Client: An isoleucine lies on one of the target's strands, a hydrophobic spot in a site that also holds several glutamates. The target is a bacterial DUF2917 domain-containing protein, and the binder is a nanobody.

Target sequence: MSIDAHPGKAPLAPPAPRAWGSLVADRQTSQVLRLVLADRSVSFPIGELKRWEHIAGGQESLIIQTSREIVTVEGQHLTEVRQALDDVRLCELRSPATKATARTGPVVRRITIEPA

Starting nanobody: QVQLQESGGGLVQPGGSLRLSCAASGFTFSSYDMSWVRQAPGEGREWVSYIRSSGSTTYYADSVKGRFTIARDNVKNTLYLLMDSLKSDDTAVYYCARSQSTLPVPRILSLYDVWGQGTQVTVSS

This is the structural model for those sequences.
Amino acid sequence: MSIDAHPGKAPLAPPAPRAWGSLVADRQTSQVLRLVLADRSVSFPIGELKRWEHIAGGQESLIIQTSREIVTVEGQHLTEVRQALDDVRLCELRSPATKATARTGPVVRRITIEPA
Amino acid sequence: QVQLQESGGGLVQPGGSLRLSCAASGFTFSSYDMSWVRQAPGEGREWVSYIRSSGSTTYYADSVKGRFTIARDNVKNTLYLLMDSLKSDDTAVYYCARSQSTLPVPRILSLYDVWGQGTQVTVSS
């Protein structure tokens, strides 16, 4: 009989990050939504997100009203992003240029922030 | 069938005025935010002015603020653009456009789902 002198230590690697954003862990809620733009990042406390509207179709938009700005997300397959907002699990959304069309899942083409 | 039809364009001298109209049909006009958008020769479309569905709030591009007035008549299903103090830079085709958003995001042109055919405005230099 051998005794294992090293307790199990093979933690799973974290899942590969999503190109479009990040969620908090299961059973947790996000405290901020961070928008990562080409030249800056903008964070909104979750309490500042007042409502959002997903317009589906060939050109999709997710429009997020905050206390002082309106955020427009243009892209495709944005249902998962909207659901992450609904579940208070979206903590980061990124606006790099689309590099290649994702086979599935969200593609974010542009994030625009305008005064309300 | 959903339609927008612009009218009232024409040739005018600098400093002159024009009133554009846009007749809407085939949808509940009073439920939609509306914009005027213009396109000068060889250029992309440029948002000009936006009005909320009730008419309570109006927005203008900086280039036209103080000179242009947007209005709507929800009984006659008509959108208007009153243009004063016209300049040569205002020469363009002017379009009436319906927003499919319930939030005011006037500069996001991909959110306009119905467009008119346009009316030409020419300001002589």
């Amino acid at each position: 009989m051998s005794i294992d002198a090293h307790p199990g230590k093979a933690p799973l690697a974290p899942p590969a990050p999503r190109a479009w954003g990040s969620l908090v862990a299961d059973r947790q809620t996000s405290q901020v939504l961070r928008l990562v733009l080409a030249d800056r990042s903008v964070s909104f406390p979750i309490g500042e997100l007042k409502r959002w509207e997903h317009i589906a179709g060939g050109q999709e938009s997710l429009i997020i009203q905050t206390s002082r700005e309106i955020v427009t997300v243009e892209g495709q397959h944005l249902t998962e992003v909207r659901q992450a907002l609904d579940d208070v699990r979206l903590c980061e959304l990124r606006s790099p240029a689309t590099k290649a069309t994702a086979r599935t899942g969200p593609v974010v083409r542009r994030i625009t922030i305008e005064p309300a | 069938q959903v339609q927008l039809q612009e009218s009232g364009g024409g040739l005018v001298q600098p400093g002159g005025s024009l009133r554009l109209s846009c007749a809407a049909s085939g949808f509940t006009f009073s439920s939609y935010d509306m914009s005027w958008v213009r396109q000068a020769p060889g250029e992309g479309r440029e948002w000009v002015s936006y009005i909320r569905s009730s008419g309570s709030t109006t927005y203008y591009a900086d280039s036209v603020k103080g000179r242009f007035t947007i209005a709507r008549d929800n009984v006659k299903n008509t959108l208007y653009l009153l243009m004063d103090s016209l300049k040569s830079d205002d020469t363009a085709v002017y379009y009436c456009a319906r927003s499919q958003s319930t939030l005011p995001v006037p500069r996001i042109l991909s959110l306009y789902d119905v467009w008119g055919q346009g009316t030409q405005v020419t300001v002589s230099s």

How do they meet?

Consultant: Through the nanobody's CDR3 loop. Numbering each chain sequentially, without an antibody scheme, that isoleucine is target Ile63, and binder Leu103, Val105 and Leu111 rest against it. Every structure and outcome here comes from computation, not experiment. Each step is compared with the parent sequence, meaning the best design so far.

Client: The first step is Ile108Asn. Binder Ile108 lies against target Thr72, Glu74 and Thr112. What happens?

Consultant: It scores below the parent sequence, and no reliable binding arrangement emerges. Asparagine is similar in size but polar, so the likely loss is nonpolar contact with the threonine methyl groups and the glutamate's carbon chain.

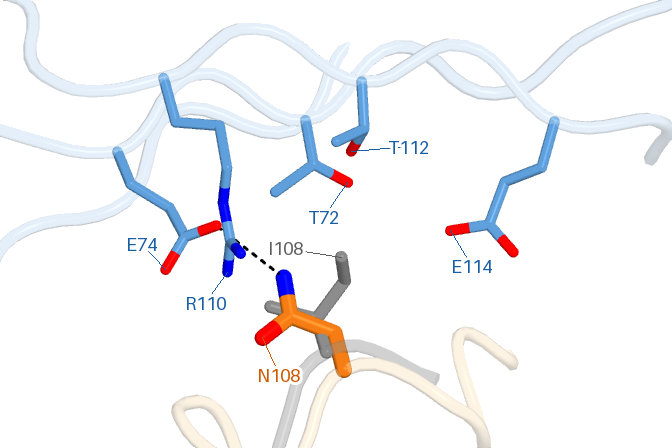
Ile108Asn, with the old side chain gray, the new one orange, and target residues including Thr72, Glu74 and Thr112 blue. Each close-up shows one of several predicted models, with close polar atoms joined by dashes; a bond that most other predictions lack is treated as absent in the text.

Client: What about Ser101Lys, Thr102Lys and Leu111Gln together? Ser101 grazes target Glu53, Ile55 and Ile63, Thr102 hydrogen-bonds to target Arg51 and Glu53, and Leu111 contacts target Ser61 and Ile63.

Consultant: That combination scores far below the parent sequence and cannot be placed with confidence. It may disrupt both the hydrogen bonds and the hydrophobic cover, but no single mutation can be blamed.

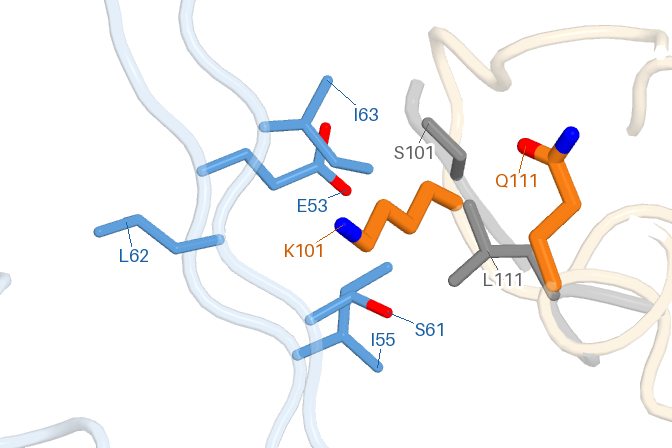
Leu111Gln and Ser101Lys laid onto the parent's pose, near target Glu53, Ile55, Ser61 and Ile63.

Client: And Arg52Ser with Ile108Thr? Binder Arg52, in CDR2, has no lasting contact, while Ile108 sits on target Thr72, Glu74 and Thr112.

Consultant: The pair scores far below the parent sequence, with no dependable structure of the complex. A polar hydroxyl at 108 may suit that patch poorly, though an indirect effect of losing Arg52 is also possible.

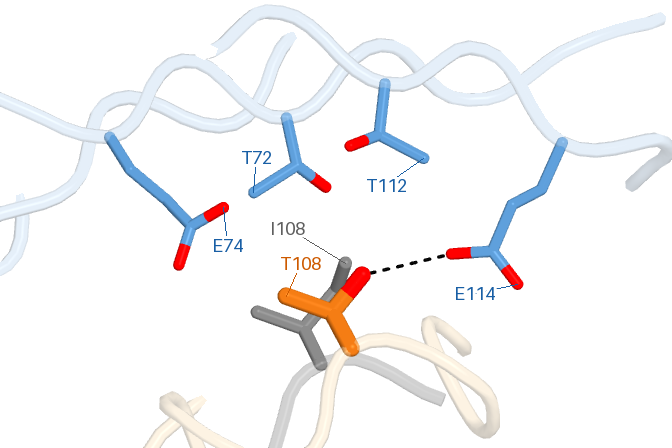
Ile108Thr beside target Thr72, Glu74, Thr112 and Glu114.

Client: Next come Gln100Arg, Leu103Phe and Pro106Arg, all in CDR3. Gln100 leans on target Ile55, Leu103 on target Arg51, Ile63 and Gln65, and Pro106 has no regular partner.

Consultant: This scores above the parent sequence and replaces it. Arg100 still meets target Ile55, and Phe103 lies across target Arg51, Trp52, Glu53 and Ile63. Arg106 forms a salt bridge and a backbone hydrogen bond with target Glu114, and bonds to the backbone of target Pro115. Binder Ser101 gains a hydrogen bond to target Glu53, while Thr102 loses its bond to target Arg51. The new attachment at 106 plausibly helps, but its effect is not isolated.

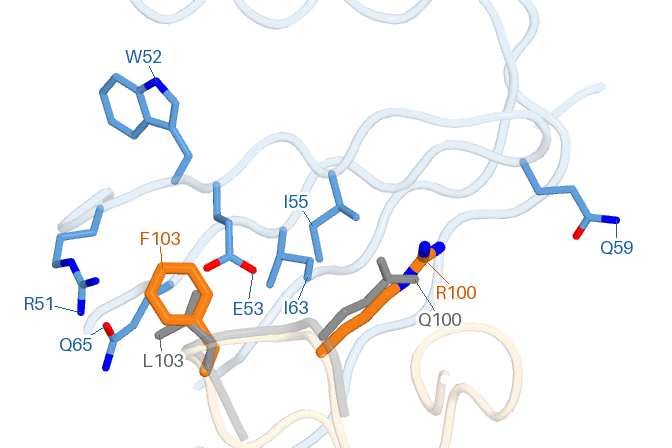
Leu103Phe and Gln100Arg among target Arg51, Trp52, Glu53, Ile55 and Ile63.

Client: From there, how do Thr102Asp and Arg107His fare? Thr102 bonds to target Glu53 through both backbone and side chain, and Arg107 just brushes target Glu114.

Consultant: They score far below the parent sequence, leaving the placement uncertain. Aspartate would bring a negative charge up to target Glu53, and histidine would remove most of a positive charge near target Glu114. Either could hurt.

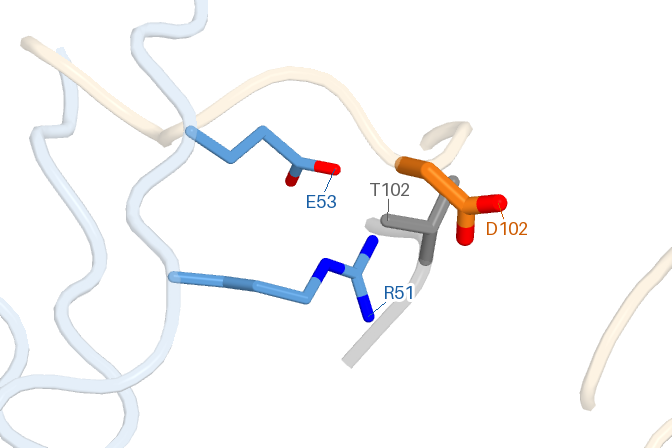
Thr102Asp laid onto the parent's pose, beside target Arg51 and Glu53.

Client: Suppose the mutations are Thr102Arg and Val105Leu, replacing that same partner of target Glu53 and a valine resting on target Ile63.

Consultant: This also scores far below the parent sequence, without a trustworthy arrangement. Variants with either charge at 102 do badly, which suggests the position needs threonine's compact, neutral hydrogen-bonding side chain. Each carries other mutations, however, and here the larger leucine could contribute.

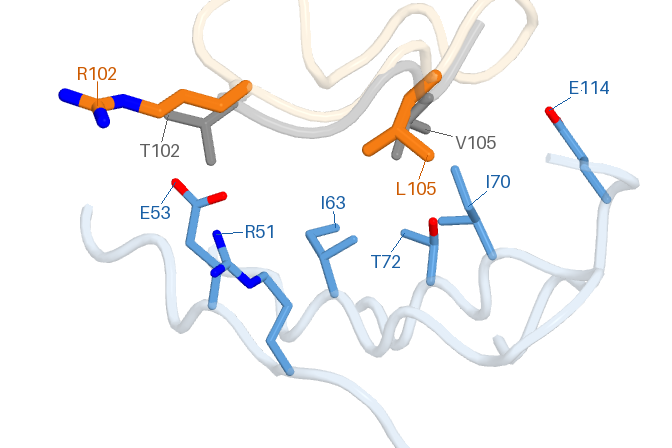
Val105Leu and Thr102Arg with target Arg51, Glu53, Ile63 and Ile70.

Client: What of Arg106Lys with Arg107Glu? Arg106 engages target Glu114 and Pro115, and Arg107 lightly touches the same glutamate.

Consultant: The result scores below the parent sequence. Lys106 reproduces the arginine's salt bridge and hydrogen bonds, but Glu107 puts a negative charge close to target Glu114. Repulsion is the likeliest explanation.

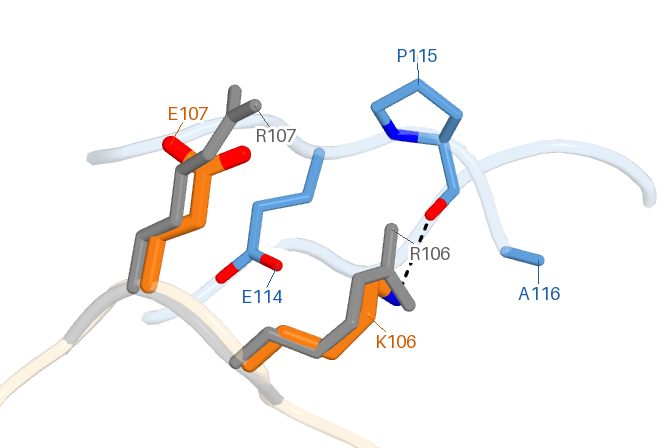
Arg106Lys and Arg107Glu near target Glu114, Pro115 and Ala116.

Client: Thr57Ser changes a CDR2 residue with no persistent target contact. How does it compare?

Consultant: It scores about level with the parent sequence and is not carried forward. Serine finds no partner either, so the missing methyl group probably matters little.

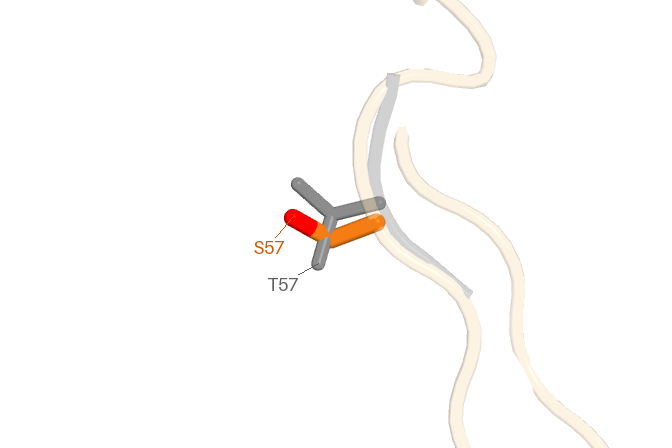
Thr57Ser, with no target residue near enough to draw.

Client: Now take Tyr59Asp with Arg106Lys. Tyr59, in CDR2, skims target Ala116, and Arg106 has its bonds to target Glu114 and Pro115.

Consultant: The variant scores roughly even with the parent sequence, which stays. Asp59 makes no stable contact. Lys106 keeps the backbone bond to target Glu114 and reaches the backbone of target Ala116, this time without the salt bridge. Lysine thus seems tolerable, which strengthens the suspicion against Glu107 in the earlier pair.

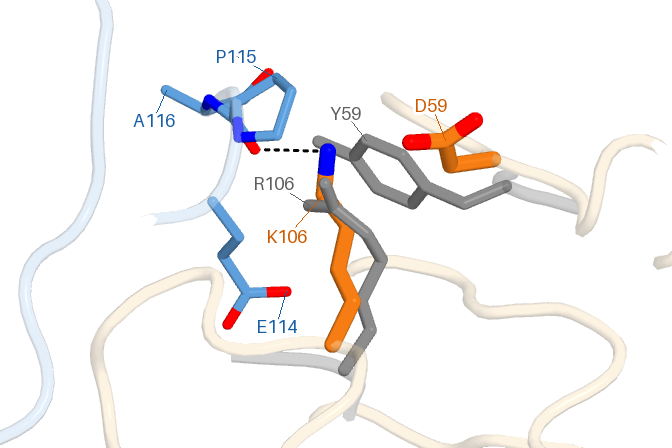
Arg106Lys and Tyr59Asp with target Glu114, Pro115 and Ala116.

Client: What happens with Asp33Asn and Phe103Leu? Asp33, in CDR1, has no consistent contact, and Phe103 covers target Arg51, Trp52, Glu53 and Ile63.

Consultant: Together they score above the parent sequence, and both are kept. Leu103 returns to target Arg51, Ile63 and Gln65, and binder Thr102 regains its hydrogen bond to target Arg51. Asn33 still has no partner. Leucine may fit better, or shedding a negative charge may suit this glutamate-rich site, and the step cannot separate the two.

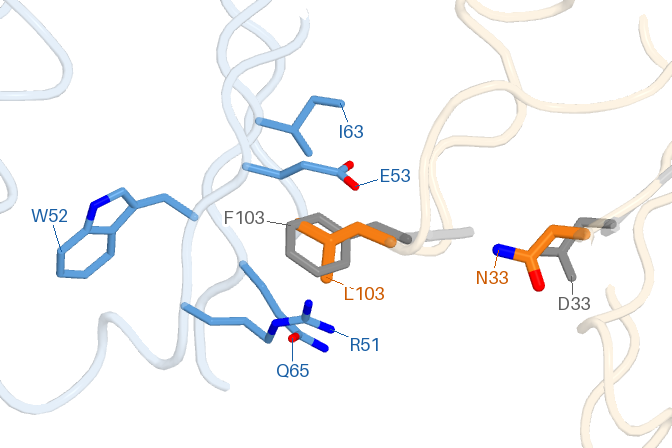
Phe103Leu and Asp33Asn, with target Arg51, Trp52, Glu53, Ile63 and Gln65.

Client: How about Ile108His alone, where isoleucine meets target Thr72, Glu74 and Thr112?

Consultant: It scores far below the parent sequence. Histidine touches the same residues and even adds hydrogen bonds to target Glu74 and Thr112, but binder Arg106 loses its salt bridge. The larger, polar ring may shift the loop. Added hydrogen bonds need not improve predicted binding, since polar groups give up water to form them.

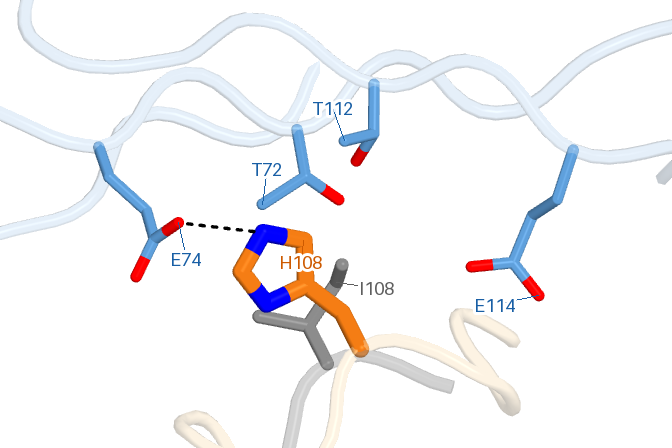
Ile108His against target Thr72, Glu74, Thr112 and Glu114.

Client: Consider Pro104Val with Leu111Phe. Pro104 sits against target Ile70, and Leu111 against target Ile63.

Consultant: That design scores far below the parent sequence. Val104 hardly reaches target Ile70, while Phe111 spreads over target Ser61, Ile63, Thr72 and Glu74. Binder Arg100 leaves target Ile55 for other partners, and the Arg106 salt bridge disappears. Losing proline's rigidity or adding the ring's bulk could be rearranging the loop.

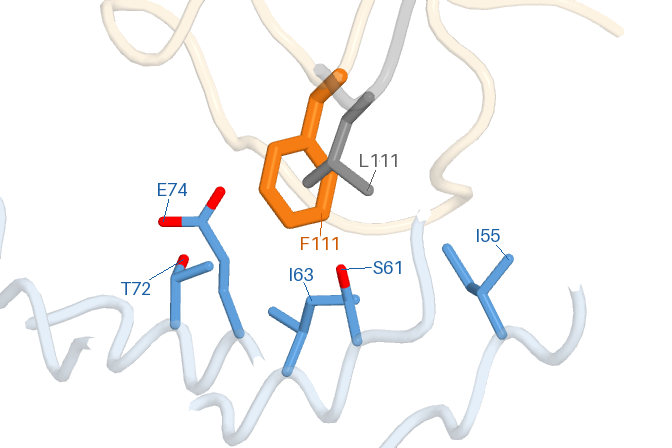
Leu111Phe among target Ile55, Ser61, Ile63, Thr72 and Glu74.

Client: And Ser101His? The serine hydrogen-bonds to target Glu53.

Consultant: This mutation scores below the parent sequence. Histidine keeps that bond, adds one to target Ser61 and presses on target Ile55 and Ile63. However, binder Leu111 comes off target Ile63, Ile108 comes off target Glu74, and Arg106 loses its salt bridge. The ring seems to gain contacts at the expense of the rest of the loop.

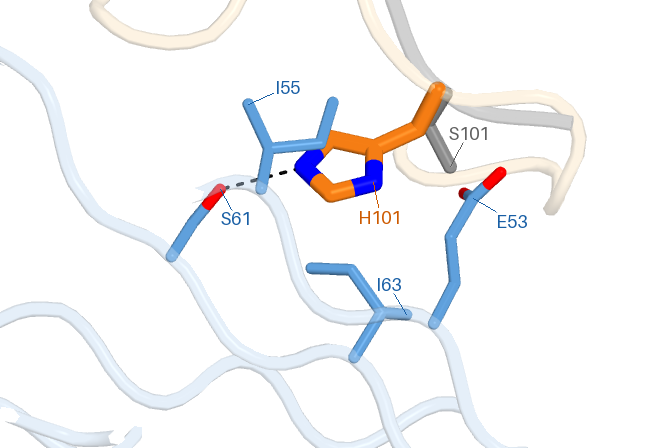
Ser101His beside target Glu53, Ile55, Ser61 and Ile63.

Client: What do Ser101Thr and Arg106His do? Ser101 bonds to target Glu53, and Arg106 to target Glu114 and Pro115.

Consultant: They score far below the parent sequence. Thr101 holds its bond and touches target Ile63, but neighboring Thr102 loses its hydrogen bonds to target Arg51 and Glu53. His106 retains only the backbone bond to target Glu114. Crowding at 101 and a shorter, mostly neutral side chain at 106 are both plausible causes.

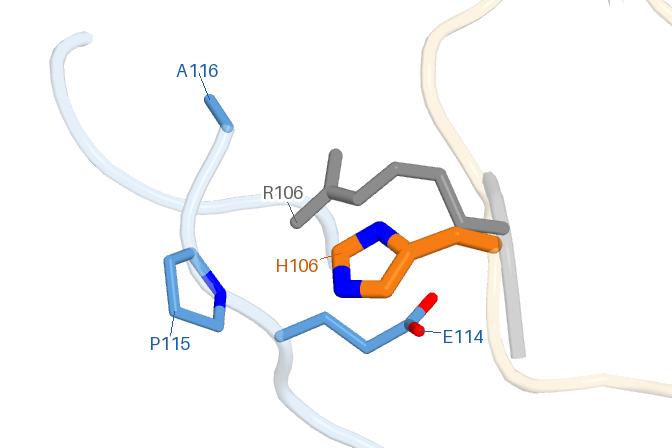
Arg106His near target Glu114, Pro115 and Ala116.

Client: Then there is Ile108Val, again at the position over target Thr72, Glu74 and Thr112.

Consultant: Valine scores above the parent sequence and is carried forward. It contacts the same residues, while binder Arg100 gains contact with target Gln59. Valine is nonpolar and branched like isoleucine but a carbon smaller, which may let the loop settle more comfortably.

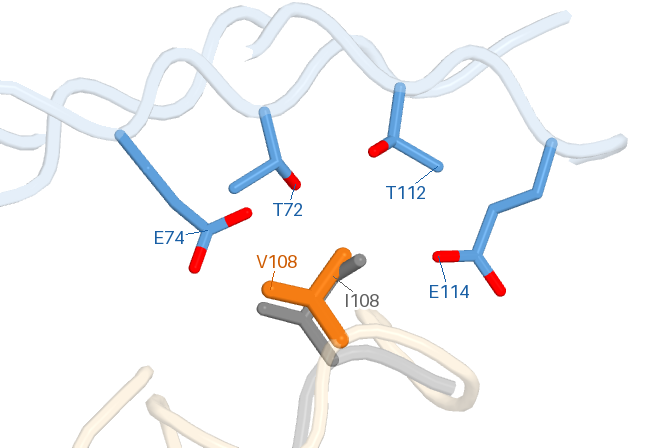
Ile108Val against target Thr72, Glu74, Thr112 and Glu114.

Client: Where does Leu103Ser land? The leucine lies on target Arg51, Ile63 and Gln65.

Consultant: It scores about the same as the parent sequence, so leucine stays. Serine hydrogen-bonds to target Arg51 and Glu53, with a backbone bond to the latter as well. These polar contacts apparently offset the lost packing.

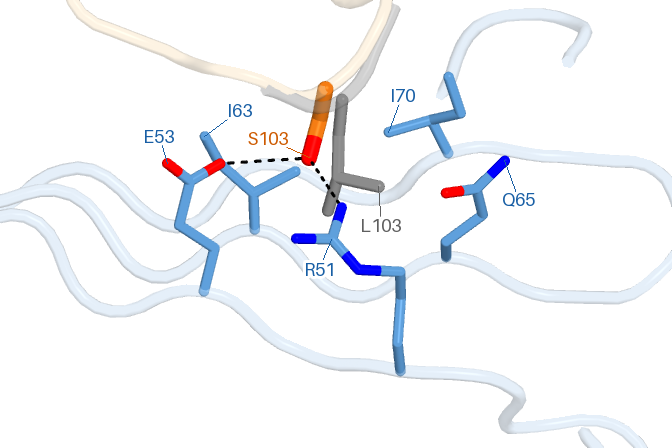
Leu103Ser with target Arg51, Glu53, Ile63 and Gln65.

Client: What about Tyr59Phe, Val108Lys and Leu111Asp? Tyr59 grazes target Ala116, Val108 covers target Thr72, Glu74 and Thr112, and Leu111 meets target Ile63.

Consultant: The set scores far below the parent sequence, and no convincing complex is predicted. Placing charges at two nonpolar packing positions is the probable cause, though the individual effects are unknown.

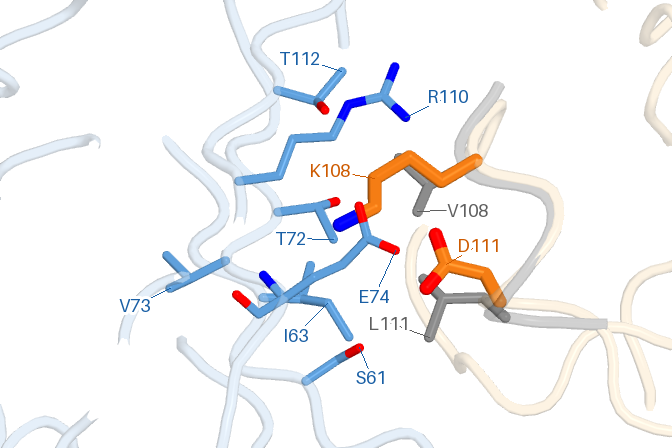
Val108Lys and Leu111Asp laid onto the parent's pose, near target Ile63, Thr72, Glu74 and Thr112.

Client: Which design comes out best overall?

Consultant: The one carrying Asp33Asn, Gln100Arg, Pro106Arg and Ile108Val. It scores far above the starting nanobody, and its interface is predicted with confidence.

Final nanobody: QVQLQESGGGLVQPGGSLRLSCAASGFTFSSYNMSWVRQAPGEGREWVSYIRSSGSTTYYADSVKGRFTIARDNVKNTLYLLMDSLKSDDTAVYYCARSRSTLPVRRVLSLYDVWGQGTQVTVSS

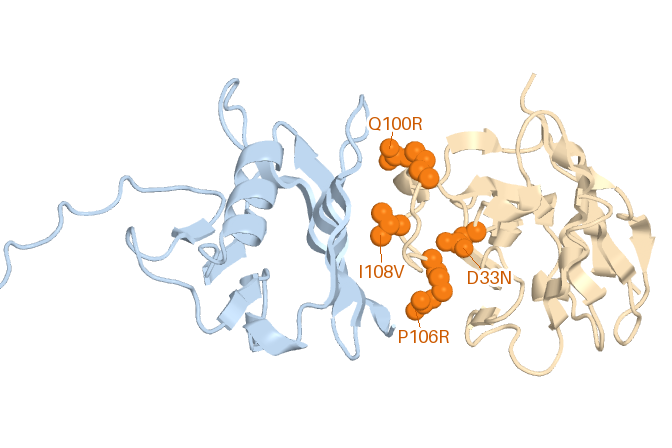
The whole final complex, with the target pale blue, the binder pale orange, and side chains that differ from the start as orange spheres.

Client: So what does this target want from a binder?

Consultant: The predictions favor a CDR3 that lays modest nonpolar side chains across the target's strands: Pro104 on target Ile70, Val105 and Leu111 on target Ile63, and Val108 on target Thr72, Glu74 and Thr112. Valine at 108 is the only gain traced to a single mutation. Position 103 is more forgiving, accepting leucine's packing or serine's hydrogen bonds.

Around that center, they favor small hydroxyl residues at 101 and 102 facing target Glu53, Arg100 along target Ile55 and Gln59, and positive side chains at 106 and 107, where both arginines form salt bridges with target Glu114 in the final model.

They disfavor polar residues at 108 and a bulky ring at 101. On the weaker evidence of combined mutations, they also disfavor charge at 102, an acid at 107, and polar or aromatic replacements at 111.